Shaping a nanobody against a Lactococcus DUF3850 protein

The target, a DUF3850 domain-containing protein from Lactococcus: MKTHELKLDVKYFDEVKNGTKNFEIRKNDRDFKVGDILILKAFMPGLKTFVKWGEIINPLNDYRMSHNYMSCAEKEADTIKVKIVEIMSWDQLSEPDDEKSMFSFETVNSQIQQVLKDYFKADRLPKGFAILGIEVVK

The starting nanobody: QVQLVESGGGLVQSGDSLRLSCTASGRNFKYSTMGWYRQAPGKRRELVADIDEDGSTYYADSVKGRFTISRDNTKDTVYLQMNSLKPEDTAVYYCNAYDTLISEEYWGKGTQVTVSS

Predicted structure:
Amino acid sequence: MKTHELKLDVKYFDEVKNGTKNFEIRKNDRDFKVGDILILKAFMPGLKTFVKWGEIINPLNDYRMSHNYMSCAEKEADTIKVKIVEIMSWDQLSEPDDEKSMFSFETVNSQIQQVLKDYFKADRLPKGFAILGIEVVK
Amino acid sequence: QVQLVESGGGLVQSGDSLRLSCTASGRNFKYSTMGWYRQAPGKRRELVADIDEDGSTYYADSVKGRFTISRDNTKDTVYLQMNSLKPEDTAVYYCNAYDTLISEEYWGKGTQVTVSS
Repeated sequence: MKTHELKLDVKYFDEVKNGTKNFEIRKNDRDFKVGDILILKAFMPGLKTFVKWGEIINPLNDYRMSHNYMSCAEKEADTIKVKIVEIMSWDQLSEPDDEKSMFSFETVNSQIQQVLKDYFKADRLPKGFAILGIEVVK
Repeated sequence: QVQLVESGGGLVQSGDSLRLSCTASGRNFKYSTMGWYRQAPGKRRELVADIDEDGSTYYADSVKGRFTISRDNTKDTVYLQMNSLKPEDTAVYYCNAYDTLISEEYWGKGTQVTVSS
């Protein structure tokens, strides 16, 4: 069992935390295995900085407290700990369907197909990629 | 498969304008934060400007008010309009894409911009 530290765009944090996004598509350059742990670190790609959730007092708004993601060191970033519960590799797209797979469930399959069609402009996962079914570790 | 190809660099005089283009292929880059970086000889690569998926922009202080970043997602192209060029703007300019969906980063090979006094 390995632990992998990965960046996650902070805009996806809530969906992963609440389970509405229960898969990740990643280049499989780390030999991901079922049972491995992912530490997903909050990241803002535009400024290339790690972030954490914080309270901000805005003096122009006359002492109203607000909350926002604030840049921070990598070790201080907000994280989500998830476990890999299932993997579908690009080379497994020719394998027989497994009705017990989370990837066969209609909602998950529909989301994956949308990403393939819209983002990858393809009807199957590109070479070297994998789909990681994930569960939040409490 | 993923390619970023810059164009529009060249030699110009101080005060001139140039427009850089970066055309991306192999993915739908509407899911990417796109940016321009530059590196002058003997200096570190620095962010010039970026534009996120929603069109929000950021500019380095040294170029603010002179440079404008924009994107055309129907062409998978990001632009950098560079006005009022100075000799200090001389550098190799690199296109960058950060794909937020799968957390992958891509770089172009760069295009030279040279501003003579």

The site includes a helical stretch of the target bearing V115, D118, Y119 and F120, with K11 and Y12 on another helix. Strands contribute K7, D9, I25, R26, F43, K48 and F129, and a loop adds P45, G46 and L47. The nanobody's CDR1 lies along target residues 118 to 121, while CDR3 reaches across the site. Numbering is sequential along each chain, not by an antibody scheme.

Structures and changes in binding are all predictions here, and none has been measured. Each variant mutates the incumbent, the best nanobody so far, and is compared with it.

1. T100E replaces a CDR3 threonine that rests against target D9 and P45. The mutation is predicted to destabilize the complex severely. No reliable binding geometry emerges, but glutamate is longer than threonine and would probably bring its negative charge close to that of D9.

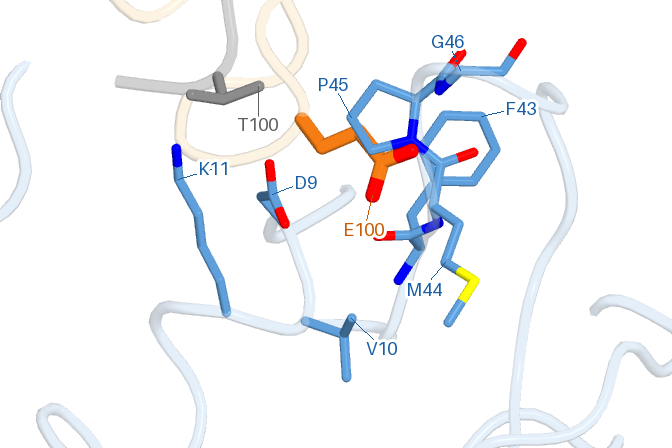
T100E overlaid on the incumbent's pose near target D9, K11 and P45, with the old side chain gray, the new one orange and target residues blue. Each close-up shows one of several predicted models, with close polar atoms joined by dashes; the text goes by what most predictions agree on, which may be fewer bonds.

2. Y31V, N96Q and D99S change three hydrogen-bonding residues: Y31 bonds to target D118 and touches Y119, N96 bonds to target K48, and D99 bonds to and rests on Y119. Together they are predicted to destabilize the complex greatly, and the pose is uncertain. Valine lacks a hydroxyl and the other replacements have a different reach, but no one mutation can be blamed.

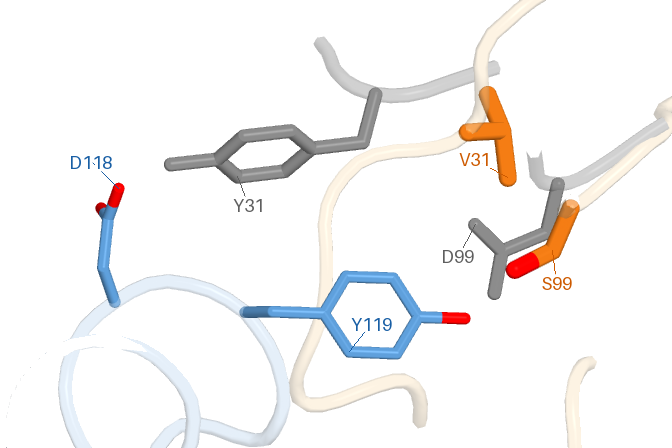
Y31V and D99S overlaid on the incumbent's pose beside target D118 and Y119.

3. S103K alters a CDR3 serine that hydrogen-bonds to the backbone of target K7. This is predicted to destabilize the complex. The variant has no dependable pose; a long, positive side chain plausibly fits poorly near target K7 and R26, which are also positive.

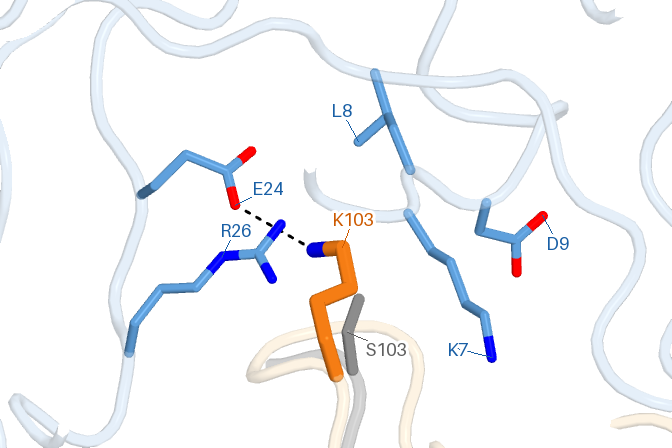
S103K near target K7, D9, E24 and R26.

4. D99N and I102V both lie in CDR3. D99 hydrogen-bonds to target Y119, and I102 sits among target I25, Y119, F120 and F129. The pair is predicted to stabilize the complex and becomes the incumbent. N99 rests on Y119 without the hydrogen bond, and V102 keeps its hydrophobic partners except F129. Binder S103 now bonds to target R26 and binder E104 to Y119, while binder D76 loses a salt bridge to target K121 and binder N28 loses one bond to D118. Removing a charge and a methyl group may let the loop settle better, though their shares cannot be separated.

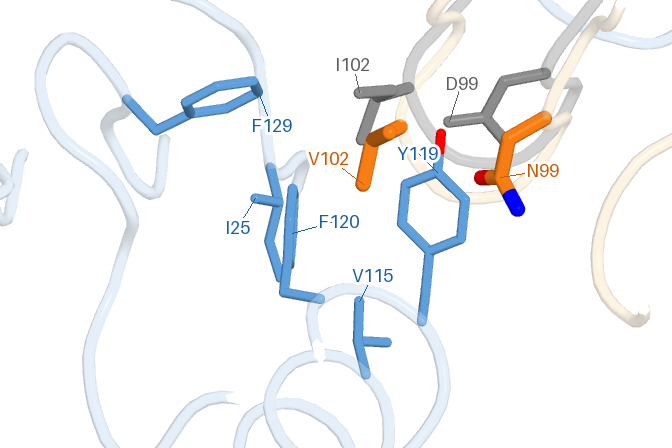
D99N and I102V with target I25, V115, Y119, F120 and F129.

5. S103G removes the serine side chain, which now touches and hydrogen-bonds to target R26. The variant is predicted to destabilize the complex. Glycine only grazes R26, so the lost bond is a likely cost, perhaps along with a floppier loop.

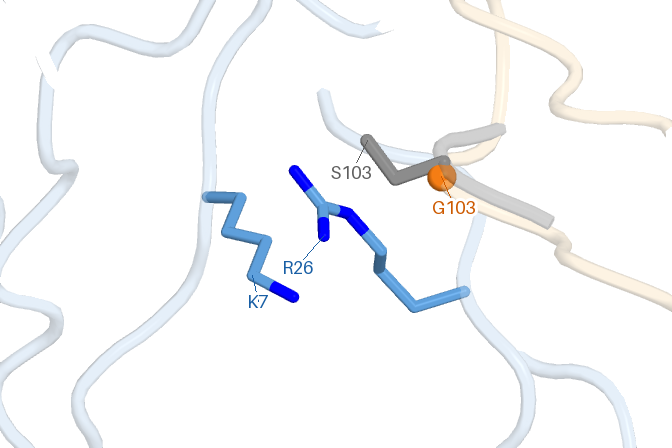
S103G beside target K7 and R26.

6. N28G comes with S56N. In CDR1, N28 hydrogen-bonds to the backbone of target D118, pairs backbone to backbone with Y119, and lies against Y119 and K121. S56, in CDR2, has no lasting target contact. The combination is predicted to destabilize the complex sharply. With no trustworthy pose, the contacts cannot explain why.

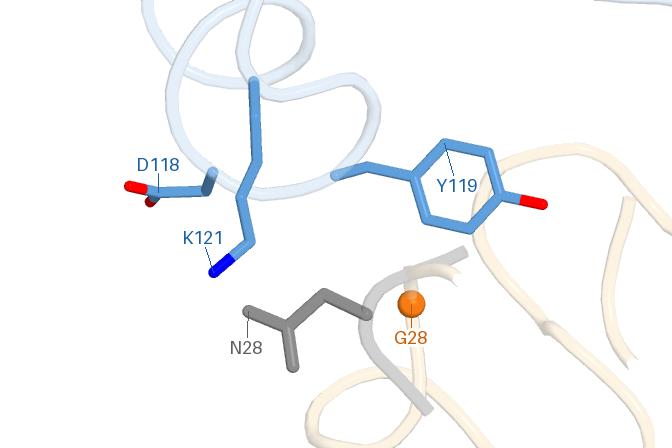
N28G near target D118, Y119 and K121.

7. N28G is now paired with L101I, which changes a CDR3 leucine that only brushes target Y12, I25 and V115. This pair is predicted to destabilize the complex heavily, and its placement is unresolved. It shares N28G with variant 6, but neither variant tests that mutation alone.

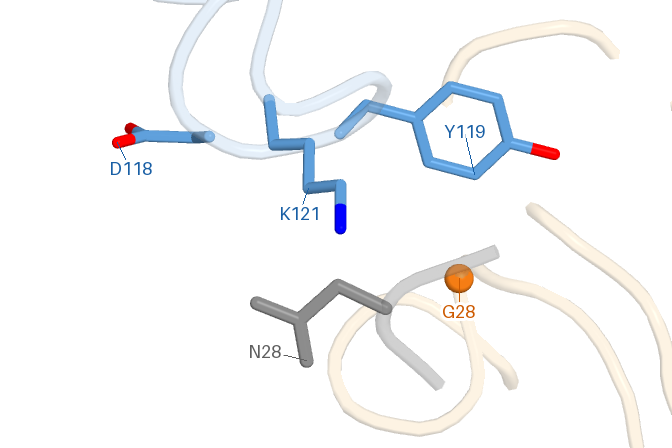
N28G with target D118, Y119 and K121 around it.

8. V102I restores isoleucine against target I25, Y119 and F120, while S103R replaces the serine bonded to target R26. The two are predicted to destabilize the complex by a wide margin, leaving no clear pose. Isoleucine was accommodated in the starting design, so suspicion falls on arginine, which, like lysine in variant 3, brings bulk and positive charge toward R26.

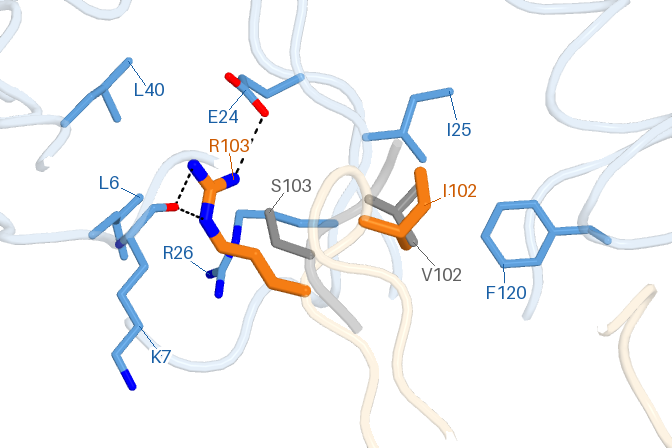
V102I and S103R near target K7, I25, R26 and F120.

9. N28L and Y98L introduce two leucines, one for the asparagine along target D118, Y119 and K121, the other for a CDR3 tyrosine resting on target P45. The variant is predicted to destabilize the complex strongly and cannot be placed reliably. Aromatic rings often stack well on proline, so losing Y98 may matter, but its effect is not isolated.

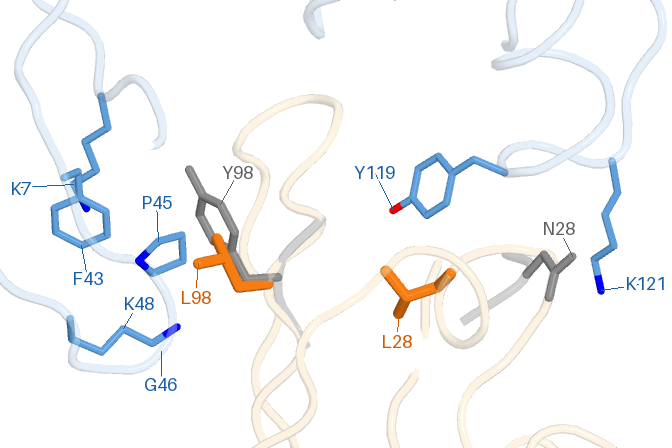
N28L and Y98L overlaid on the incumbent's pose with target F43, P45, Y119 and K121.

10. R27W swaps a CDR1 arginine that lies against target Y119 and F120. Tryptophan is predicted to destabilize the complex greatly. No firm pose results. Although these neighbors are aromatic, a broad, rigid ring may not fit where a slender, flexible chain does.

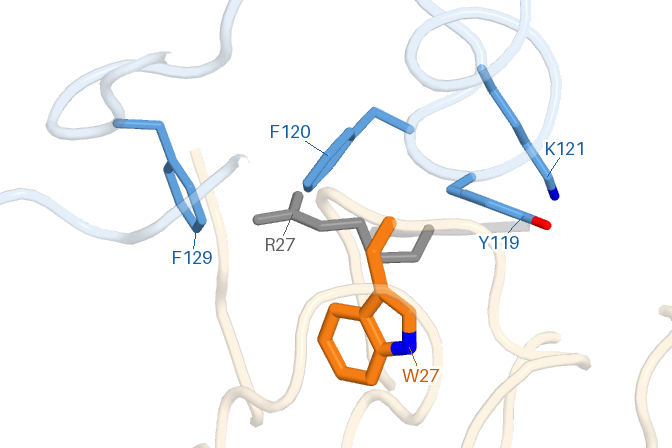
R27W beside target Y119, F120, K121 and F129.

11. Y31N shortens the tyrosine that bonds to target D118 and touches Y119. T100I replaces a threonine that now hydrogen-bonds to target K11 and Y12 and also contacts D9 and P45. Jointly they are predicted to destabilize the complex severely, with an uncertain pose. Isoleucine cannot make threonine's side-chain bonds and asparagine lacks tyrosine's reach; either could be responsible.

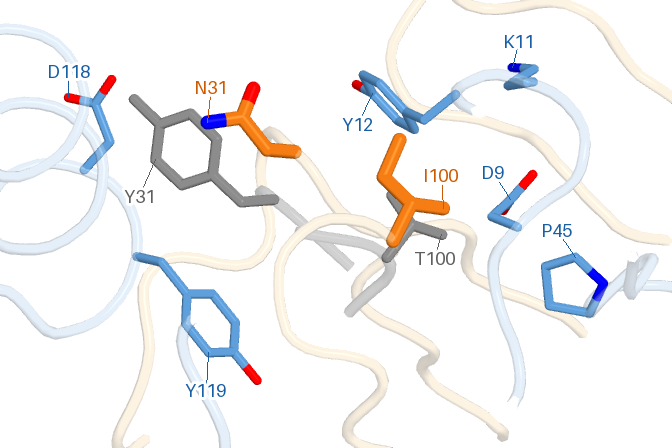
T100I and Y31N with target D9, K11, Y12, D118 and Y119.

12. T100Y changes that same threonine alone, amid target D9, K11, Y12 and P45. It is predicted to destabilize the complex substantially. Y100 touches D9 and Y12, and binder R27 gains a backbone bond to target K121, but the hydrogen bonds to K11 and Y12 disappear. A hydroxyl on a large ring apparently cannot stand in for one close to the backbone.

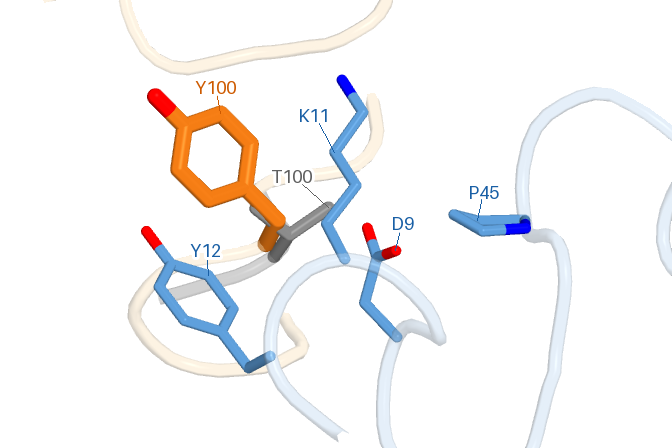
T100Y among target D9, K11, Y12 and P45.

13. S32R, N99F and E105D arrive together. S32 skims target Y119, N99 rests on it, and E105 forms a salt bridge with target K48. The trio is predicted to destabilize the complex drastically, and no credible pose is found. Two larger residues might crowd Y119, or the shorter acid might fall short of K48.

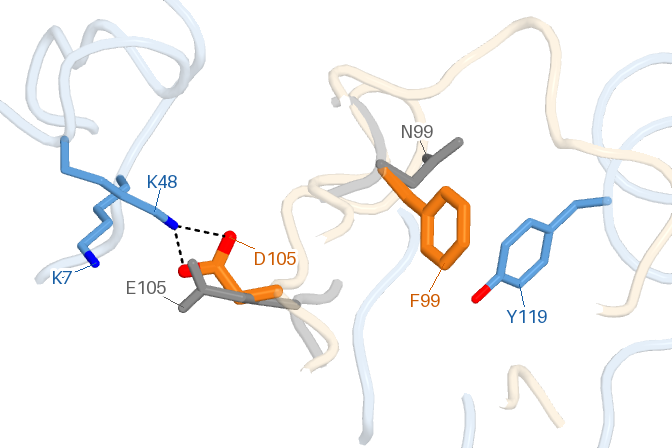
E105D and N99F with target K7, K48 and Y119.

14. E53D shortens a CDR2 glutamate that just reaches target K11, and T100S trims a methyl group from the threonine bonded to target K11 and Y12. The variant is predicted to stabilize the complex and takes over as incumbent. D53 has no persistent target contact, while S100 hydrogen-bonds to target D9 and touches D9 and Y12. Given the results with glutamate, isoleucine and tyrosine, this polar spot seems to suit a small hydroxyl residue, although E53D may also contribute.

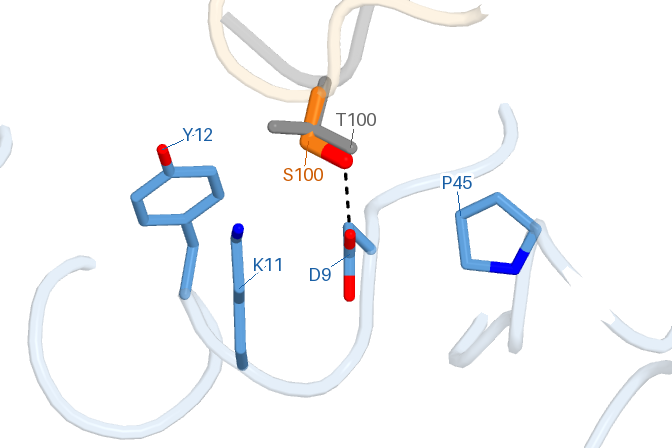
T100S among target D9, K11, Y12 and P45.

15. L101I rebranches the leucine now resting on target Y12, and E105Y replaces the glutamate paired with target K48. These are predicted to destabilize the complex strongly. The pose is indeterminate, but tyrosine cannot form a salt bridge, making that loss a reasonable suspect.

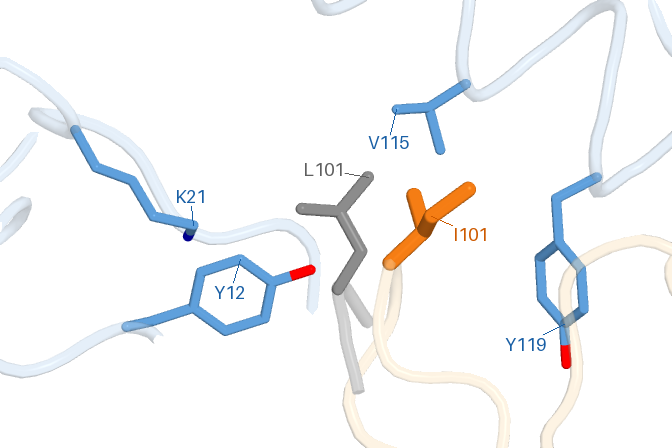
L101I overlaid on the incumbent's pose near target Y12, V115 and Y119.

16. N28E, L101I and V102F change the asparagine bonded to the backbone of target D118, the leucine on target Y12, and the valine against target I25, Y119 and F120. This set is predicted to destabilize the complex profoundly, with no settled pose. Glutamate might repel D118, and phenylalanine might overfill a space that accepts valine or isoleucine.

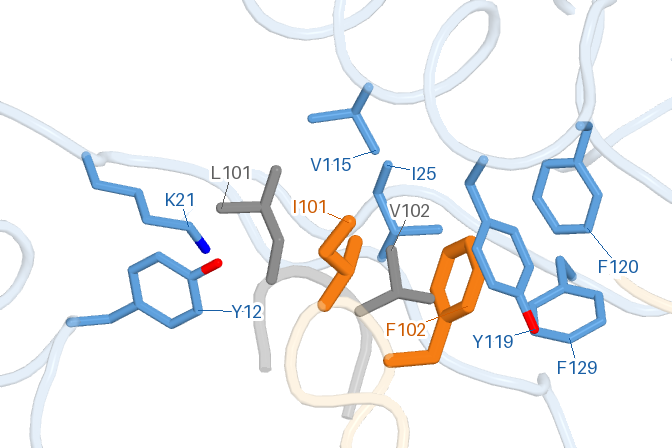
V102F and L101I near target Y12, I25, Y119, F120 and F129.

17. N28G, by itself, removes the side chain lying along target D118, Y119 and K121. It is predicted to stabilize the complex, making this the new incumbent. G28 keeps the backbone pairing with Y119, which needs no side chain. Binder Y31 shifts its packing from target D118 and Y119 to V115, binder K30 settles on D118, and binder Y37 gains a hydrogen bond to target K48. Glycine's flexibility may let CDR1 reseat. The losses in variants 6 and 7 therefore seem to depend on the accompanying mutations or the earlier background.

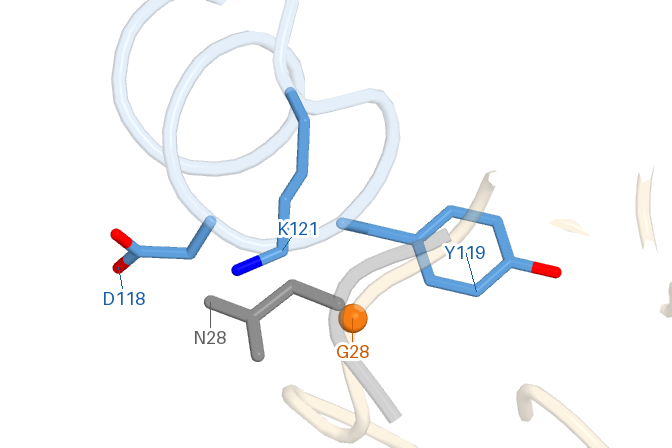
N28G alongside target D118, Y119 and K121.

18. F29L, S56N and L101I combine two positions lacking steady target contacts, F29 in CDR1 and S56 in CDR2, with the leucine on target Y12. The three are predicted to stabilize the complex and are carried forward. L29 grazes target D118, N56 still has no stable partner, and I101 touches both Y12 and V115. That added hydrophobic contact may help, but it is not isolated, and L101I also appears in three unfavorable combinations. Its value probably depends on the surrounding sequence.

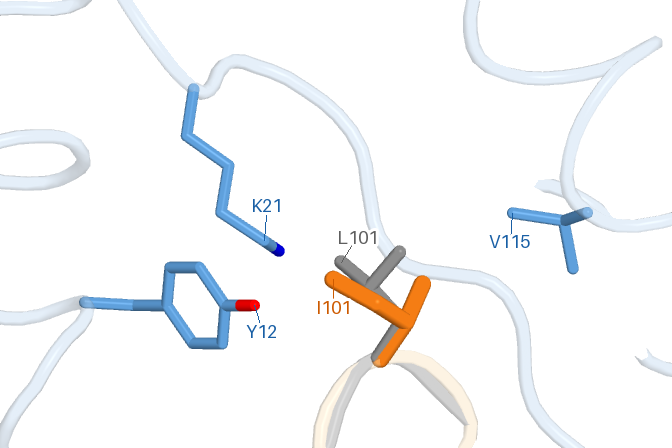
L101I with target Y12, K21 and V115.

The best design overall is variant 18: QVQLVESGGGLVQSGDSLRLSCTASGRGLKYSTMGWYRQAPGKRRELVADIDDDGNTYYADSVKGRFTISRDNTKDTVYLQMNSLKPEDTAVYYCNAYNSIVSEEYWGKGTQVTVSS

It carries N28G, F29L, E53D, S56N, D99N, T100S, L101I and I102V. It is predicted to form a far more stable complex than the starting nanobody, and its modelled interface is well defined.

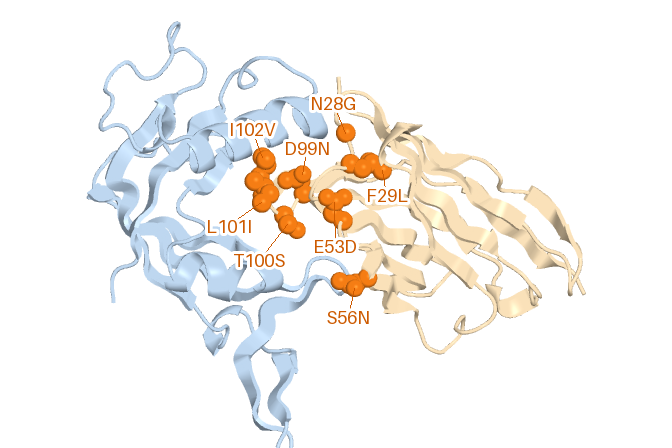
The whole final complex, with the target pale blue, the nanobody pale orange and side chains that differ from the start as orange spheres.

The predictions favor a compact CDR3 fitted closely to this target. Binder position 102 suits a modest aliphatic residue, valine in the best design, against target I25, Y119, F120 and F129. Isoleucine at 101 spans target Y12 and V115, and a neutral asparagine at 99 rests on Y119. On either side, serines at 100 and 103 supply short hydrogen bonds to target D9 and R26.

In CDR1, the favored arrangement has arginine at 27 against target Y119 and F120, and glycine at 28 pairing with the Y119 backbone. Binder Y31 on target Q114 and V115, Y98 on target F43 and P45, and N96 and E105 at target K48 are worth keeping, though they were only changed in combinations. Binder acids D52 and D54 also pair with target K11, and D76 with K121.

The predictions argue against large or acidic residues at 100, positive charge or glycine at 103, and tryptophan at 27. Aromatic rings at 99, 102 and 105 are suspect on weaker evidence. A mutation that fares badly in company should not be dismissed, since it may be favored in another background.